Scientist: The surface our nanobody covers is made mostly of strands and loops, on an RHS repeat protein from Sphingomonadaceae, or possibly one domain of it.

The target sequence is: MTDYEYASSHGGVTRVRGPAVGGVRPETRYSYGQYYAWTRAGSGSSFVRAATPVWLLSSERTCISSAMTSSGCAGGAADQVVTNYQYEAGNASRGSNLLLLGTAVTARNASGQTETLRTCYAYDDQGRRISETSPRANLSSCPS

The starting nanobody is: EVQLVESGGGLVQAGGSLRLSCVASGILVSDSQMAWYRQPPGNERDWVATILFGFIYYADSVKGRFTVSRDNAKNTLYLQMNSLEPEDTATYYCWDLKSNIWGQGTLVTVSS

Modelled complex:
């Protein structure tokens, strides 16, 4: 049996709990943020922030082998896997259609140290995804 | 529809090696959180290893002896088992978290 919970403010799934395996129910928790698009202002070359934000998935959290509790994974921080989502940023000089630029997965590596692996996406001028990198540890963010 | 098919089990003497395969369909191994579990005779399933994205995790009882790998072109997850001990005798299963689908299992018997 799989259980789902949703945010009343925006309708996005916030929690998914799967059937138990070895007495532990695998669980993913989802967090959302409000993000603003930046669109061209009239006939000029500048951009304006949208008046109303969009709710977008900002992160996911799950546990490798232990149960998820209110304070995190029962196995501690070393058992946690966090995925963060990066969207196009905009400003008065740069538009943004809130395209997903990349994902970053942070977890304990084989040496026991926290590591972040990033996958980055590129898009054509119509917003179609045209490339995706292999996961890499050598980036602090994805290029826009 | 997700399907997982394990193979490579058999009888092996203590100290020996085996490589198990889990061929997947309906999912991409490269994009999945997958795990190996084992069920010793008369016991519950025990976690062996997990592969998630670019990360791999092992139970303490198998660290240094077992290695998980994958071949994305063949959509196959592997478990290389070295320095096998009689306590490793079990039916080995691969498992996909998102679909909650198990393979049929492959029996490994380690004789002393």
């Amino acid at each position: 049996m799989t259980d789902y919970e949703y945010a009343s403010s925006h309708g996005g799934v916030t929690r998914v709990r799967g059937p138990a395996v070895g007495g532990v129910r695998p669980e993913t928790r989802y967090s959302y943020g409000q993000y603003y698009a930046w669109t061209r202002a009239g006939s000029g070359s500048s951009f304006v922030r949208a008046a109303t934000p969009v709710w977008l998935l900002s992160s996911e959290r799950t546990c490798i082998s232990s149960a998820m509790t209110s304070s995190g994974c029962a196995g501690g921080a070393a058992d946690q896997v966090v995925t963060n989502y990066q969207y196009e940023a905009g400003n008065a000089s740069r538009g943004s259609n809130l395209l997903l630029l990349g994902t970053a997965v942070t977890a304990r590596n084989a040496s026991g140290q926290t590591e972040t692996l990033r996958t980055c996406y590129a898009y054509d001028d119509q917003g179609r995804r045209i490339s995706e990198t292999s996961p890499r540890a050598n980036l602090s963010s994805c290029p826009s | 529809e997700v399907q997982l098919v394990e193979s490579g089990g058999g009888l092996v003497q203590a100290g020996g090696s085996l490589r198990l395969s889990c061929v997947a369909s309906g999912i991409l191994v490269s994009d999945s959180q997958m795990a190996w579990y084992r069920q010793p005779p008369g016991n519950e399933r025990d976690w062996v290893a997990t592969i998630l994205f670019g990360f791999i995790y092992y139970a303490d009882s198998v660290k240094g002896r077992f290695t998980v790998s994958r071949d994305n072109a063949k959509n196959t997850l592997y478990l290389q088992m070295n320095s096998l001990e009689p306590e490793d005798t079990a039916t080995y299963y691969c498992w996909d978290l998102k679909s909650n689908i198990w393979g049929q299992g492959t029996l490994v018997t380690v004789s002393s």

Colleague: Both chains are numbered sequentially, without an antibody numbering scheme. All structures and binding effects here are model predictions, so experiments might show something different.

Scientist: What happens with Y57F, in the binder's CDR2?

Colleague: Predicted affinity rises, and this becomes the running best. The starting nanobody has no reliable docked position, whereas F57 settles against target I64, V81 and A107. Removing the hydroxyl probably suits these nonpolar neighbours.

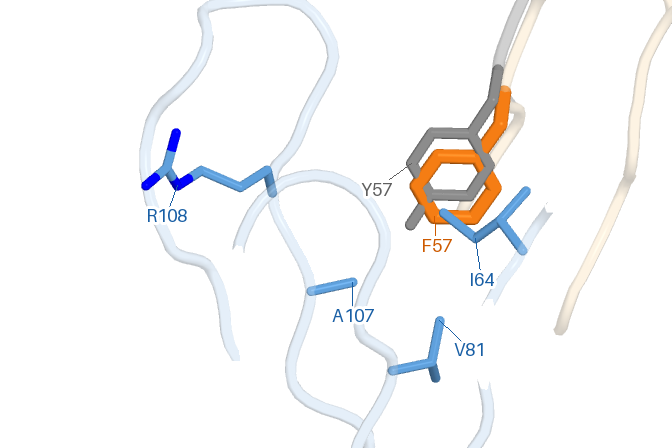
Y57F near target I64, V81, A107 and R108, with the old side chain gray, the new one orange and target residues blue. Throughout, dashed lines are the polar contacts of just the one model drawn; a bond that most other predictions lack is treated as absent in the text.

Scientist: And G54M+F55V+F57L, all in CDR2?

Colleague: That scores far below the running best, with no dependable binding arrangement. Binder G54 only grazes target L117, but F55 lies against V105, A107, E115 and L117. Replacing both the F55 and F57 rings may remove too much packing surface, though the three edits can't be separated.

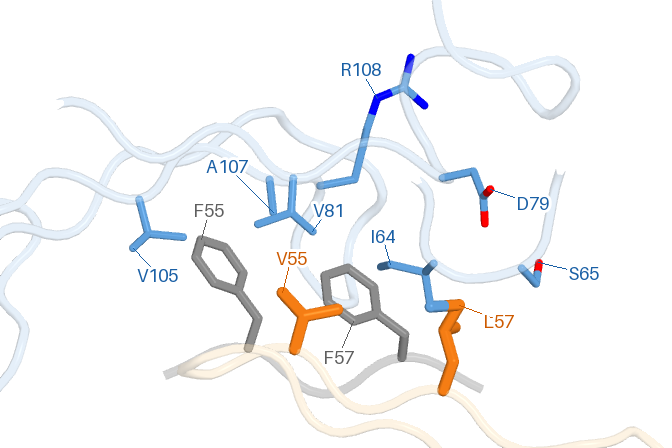
F55V and F57L near target I64, V81, V105 and A107.

Scientist: What about F57M alone?

Colleague: It is expected to reduce affinity sharply, and the placement becomes uncertain. Methionine is hydrophobic too, so target I64, V81 and A107 seem to favor something more specific, perhaps a flat, rigid ring.

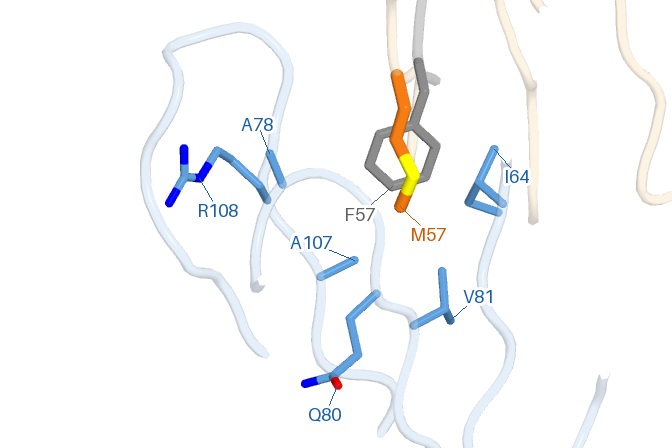
F57M near target I64, V81 and A107.

Scientist: Suppose D31H in CDR1 joins in, as D31H+F55T+F57M?

Colleague: Predicted affinity falls steeply, again without a trustworthy complex. Binder D31 sits near target E132, another negative charge, so replacing it could ease repulsion. But both CDR2 rings go as well, and F57M is damaging by itself, so any benefit would be hidden.

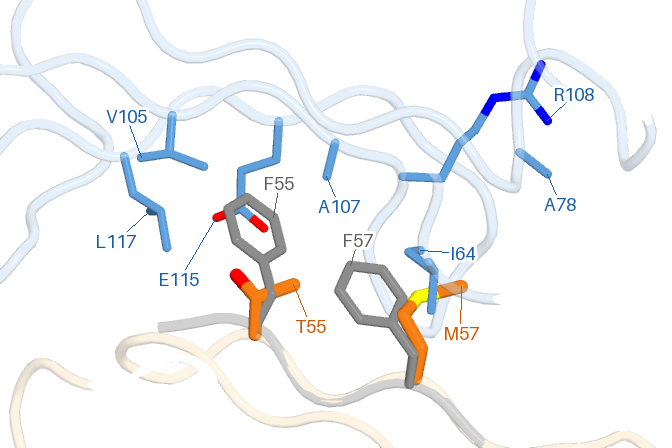
F55T and F57M laid onto the earlier design's pose, near target I64, V105, A107 and L117.

Scientist: How does F53L, also in CDR2, fare?

Colleague: It scores far above the running best and takes its place. Binder F53 touches only target V105, while leucine reaches V105, L117 and P135. Its branched tip seems to fit that hydrophobic patch better, outweighing a lost contact between binder L52 and target V81.

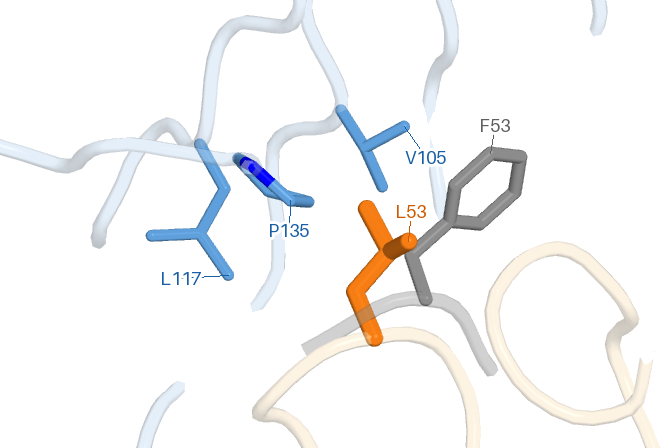
F53L near target V105, L117 and P135.

Scientist: What does Q33R do in CDR1?

Colleague: Predicted affinity falls, so Q33 stays. Arginine keeps glutamine's hydrogen bond to target T62, adds bonds to the backbone of C63 and I64, and rests against I64. Binder L52 and F57 gain packing too, while binder L97 loses touch with target T62. That loss might matter, but the contacts don't readily explain the decline.

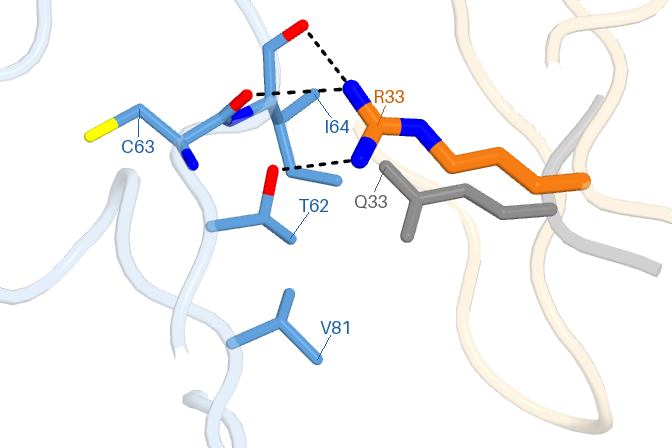
Q33R near target T62, C63, I64 and V81.

Scientist: Take G54W+F55V+N100H, which reaches into CDR3.

Colleague: The combination is expected to reduce affinity greatly, and no convincing docking emerges. Binder G54 and N100 make only glancing contacts, the latter with target T2 and P19. F55, however, now spans target V105, A107, R108, N109, E115 and L117. Shrinking it is my main suspect, though the bulky tryptophan could contribute.

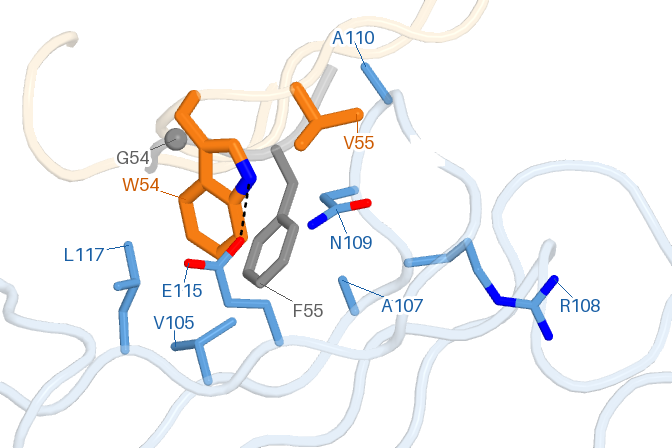
F55V and G54W near target V105, A107, E115 and L117.

Scientist: What if leucine becomes its isomer, with L53I?

Colleague: Predicted affinity drops a long way. Leucine's fit against target V105, L117 and P135 gives way to an unresolved binding mode. Isoleucine is the same size but branches next to the backbone, which suggests that shape matters here.

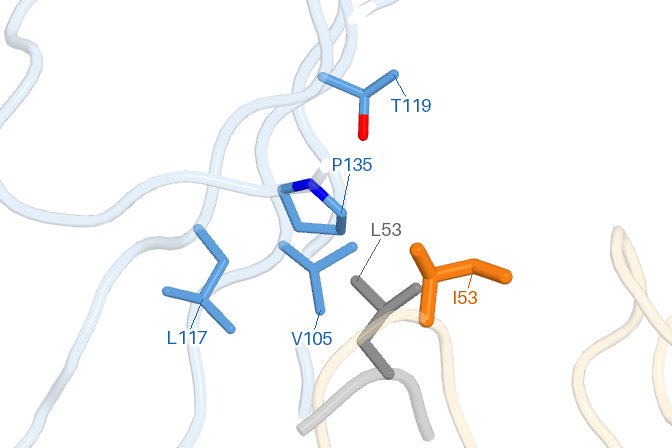
L53I near target V105, L117 and P135.

Scientist: And G54N by itself?

Colleague: It scores about level with the running best, so glycine stays. Asparagine turns a faint contact with target L117 into real packing. There appears to be room for a side chain, but little reward for this one.

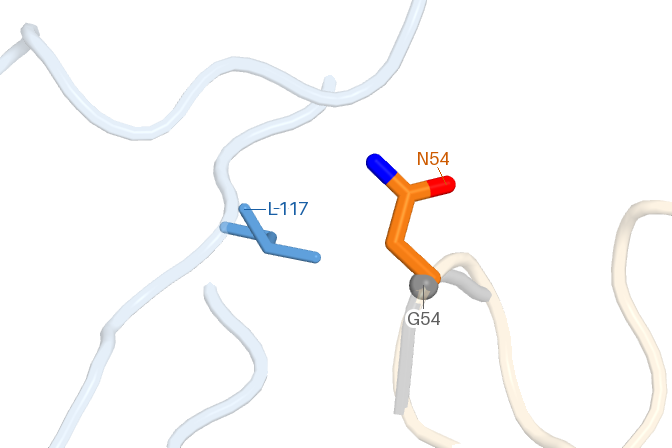
G54N beside target L117.

Scientist: How about L53Y+G54K+L97I, across CDR2 and CDR3?

Colleague: Predicted affinity hardly moves, and none is carried forward. Binder Y53 keeps target V105 and P135 but loses L117. K54 lies against L117 and forms a salt bridge with target E115, while I97 meets target T62 as leucine does. Gains and losses may cancel, so I can't call each edit harmless.

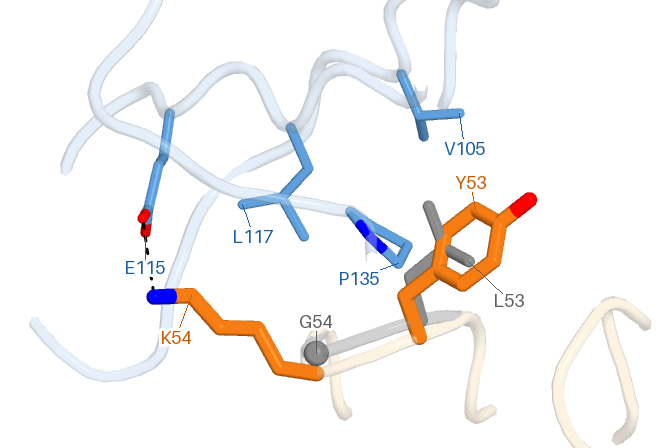
L53Y and G54K near target V105, E115, L117 and P135.

Scientist: What comes of Q33N?

Colleague: It scores well below the running best, a large loss. Asparagine is one carbon shorter and apparently can't reach target T62 for the hydrogen bond. Binder W95 and L97 also come away from target P26 and T62, respectively, although L52 and F57 gain some packing.

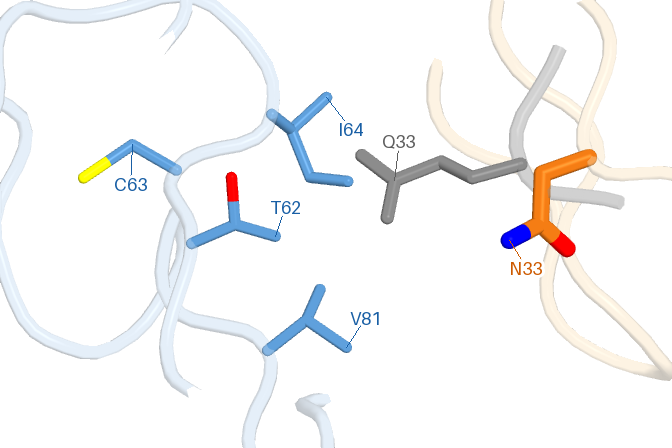
Q33N near target T62, C63, I64 and V81.

Scientist: And L28I+V29I+G54S, two of them in CDR1?

Colleague: Affinity is expected to stay about the same, leaving the running best in place. Binder positions 28 and 29 have no persistent target contact before or after, and serine skims target L117 just as glycine does.

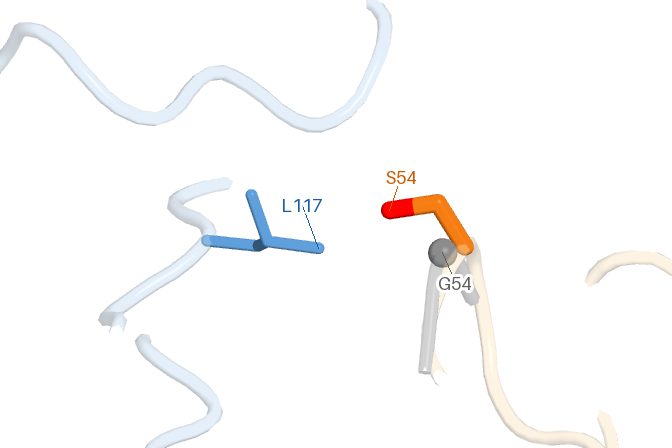
G54S beside target L117.

Scientist: What does F55A tell us?

Colleague: Predicted affinity falls heavily, and the nanobody has no well-defined placement. A methyl group can't cover the stretch from target V105 and A107 across to E115 and L117. This edit isolates position 55, supporting the idea that its ring anchors the interface.

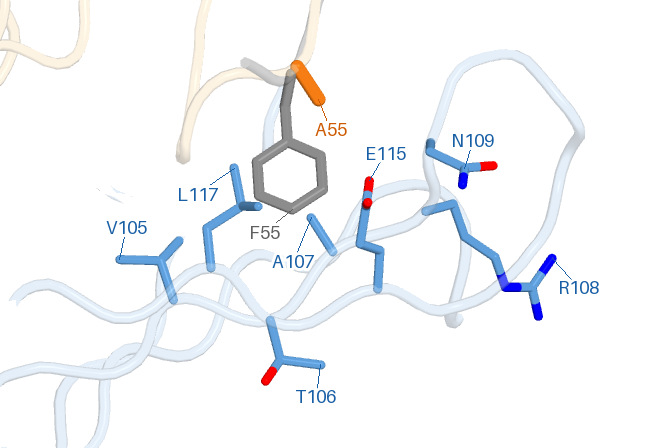
F55A laid onto the earlier design's pose, near target V105, A107, E115 and L117.

Scientist: Where does L53W land?

Colleague: Far below the running best in predicted affinity, with no credible docked structure. Tryptophan may be too bulky for the space by target V105, L117 and P135. Rings aren't simply excluded, since phenylalanine docks there and so does tyrosine in combination.

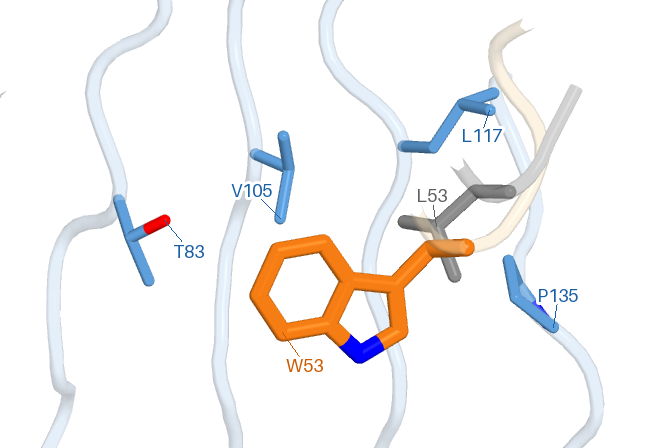
L53W near target T83, V105, L117 and P135.

Scientist: And Q33S?

Colleague: That is expected to reduce affinity greatly. Like asparagine, serine loses the hydrogen bond to target T62. Binder F55, W95 and L97 also lose their respective contacts with target R108, P26 and T62. Being polar seems insufficient without the reach.

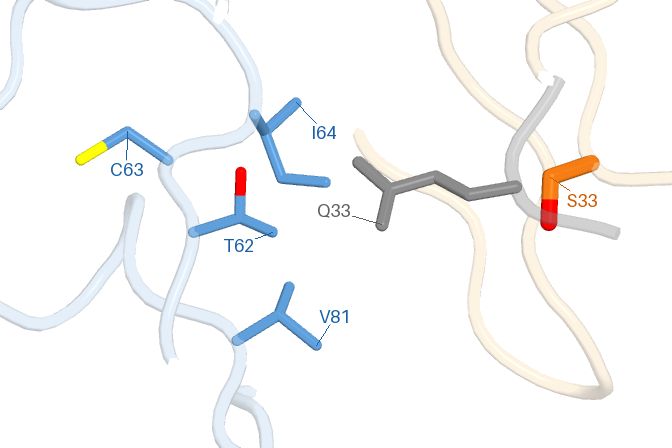
Q33S near target T62, C63, I64 and V81.

Scientist: What about V29I+Q33R+L97R, in CDR1 and CDR3?

Colleague: Together they are expected to enhance affinity, and all three enter the running best. Binder R97 keeps leucine's packing on target T62 and adds hydrogen bonds to T28 and the E27 backbone. R33 bonds to target T62 and the C63 backbone, while binder L52 and F57 gain contacts with target V81 and A107, respectively. Since Q33R alone scores lower and I29 has no lasting contact, L97R plausibly helps, but it is never tested alone.

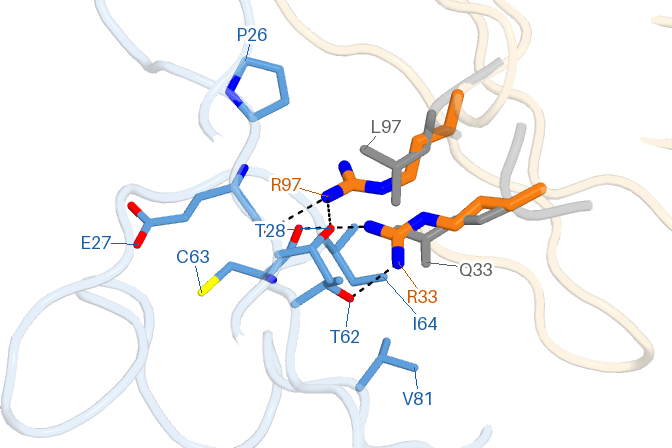
L97R and Q33R near target E27, T28, T62 and C63.

Scientist: How does L53M+F57Q+R97P compare?

Colleague: Predicted affinity falls markedly. Binder M53 retains target V105 and P135 but misses L117. Q57 keeps target I64 and bonds to the R108 backbone, but loses A107. Proline gives up all of R97's contacts, and binder F55 leaves target R108. New packing of binder W95 on target V21 and N100 on P19 apparently can't compensate, though no single edit can be blamed.

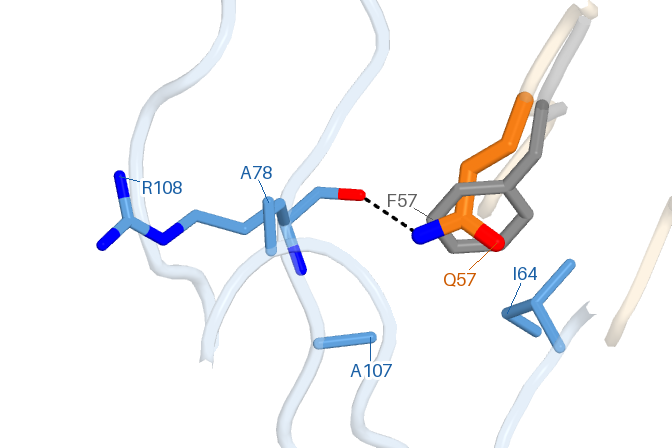
F57Q near target I64, A78, A107 and R108.

Scientist: And G54T?

Colleague: Predicted affinity is essentially unchanged, so glycine remains. Threonine only brushes target L117, much like glycine and serine.

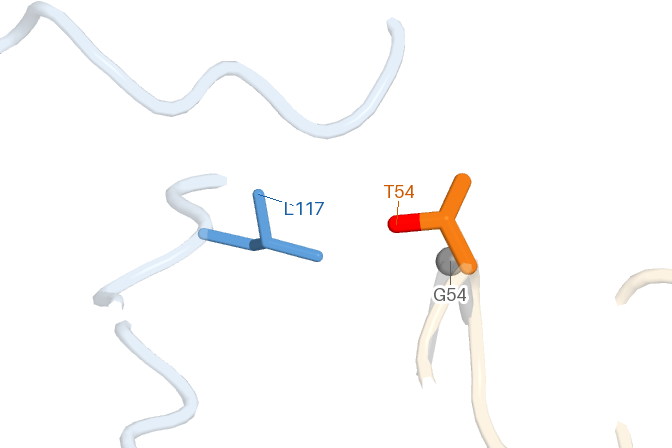
G54T beside target L117.

Scientist: Which design comes out best overall?

Colleague: The one carrying V29I+Q33R+F53L+Y57F+L97R. It scores far above the start and has a confidently predicted interface.

Its sequence is: EVQLVESGGGLVQAGGSLRLSCVASGILISDSRMAWYRQPPGNERDWVATILLGFIFYADSVKGRFTVSRDNAKNTLYLQMNSLEPEDTATYYCWDRKSNIWGQGTLVTVSS

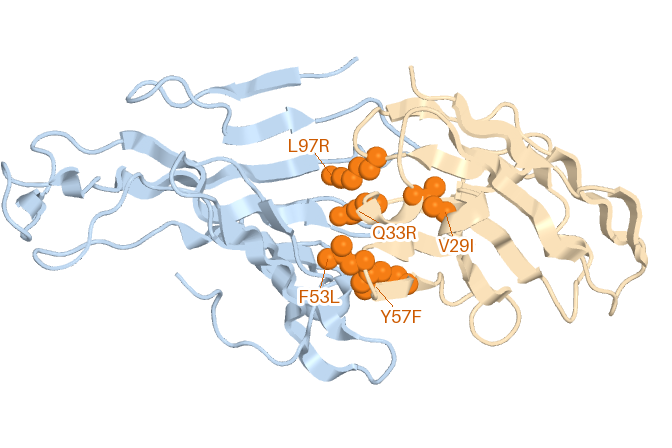
The whole final complex, with the target pale blue, the binder pale orange and side chains that differ from the start as orange spheres.

Scientist: So what does this target want from a binder?

Colleague: The predictions favor a hydrophobic CDR2 with specific shapes: leucine at 53 against target V105, L117 and P135, phenylalanine at 55 across the neighbouring strands, and phenylalanine at 57 against target I64 and A107. They also favor a long hydrogen-bonding side chain at binder 33 to reach target T62, with arginine preferred only in the combination that includes R97, which reaches target E27 and T28.

Binder Y37, E44, W47, T50, L52, W95 and W102 add packing, but are untested. Binder position 54 accepts small polar residues without predicted gain, and whether relieving the charge clash between binder D31 and target E132 helps remains open. The changes to avoid, by these predictions, are removing the rings at 55 or 57, putting isoleucine or tryptophan at 53, and shortening the side chain at 33.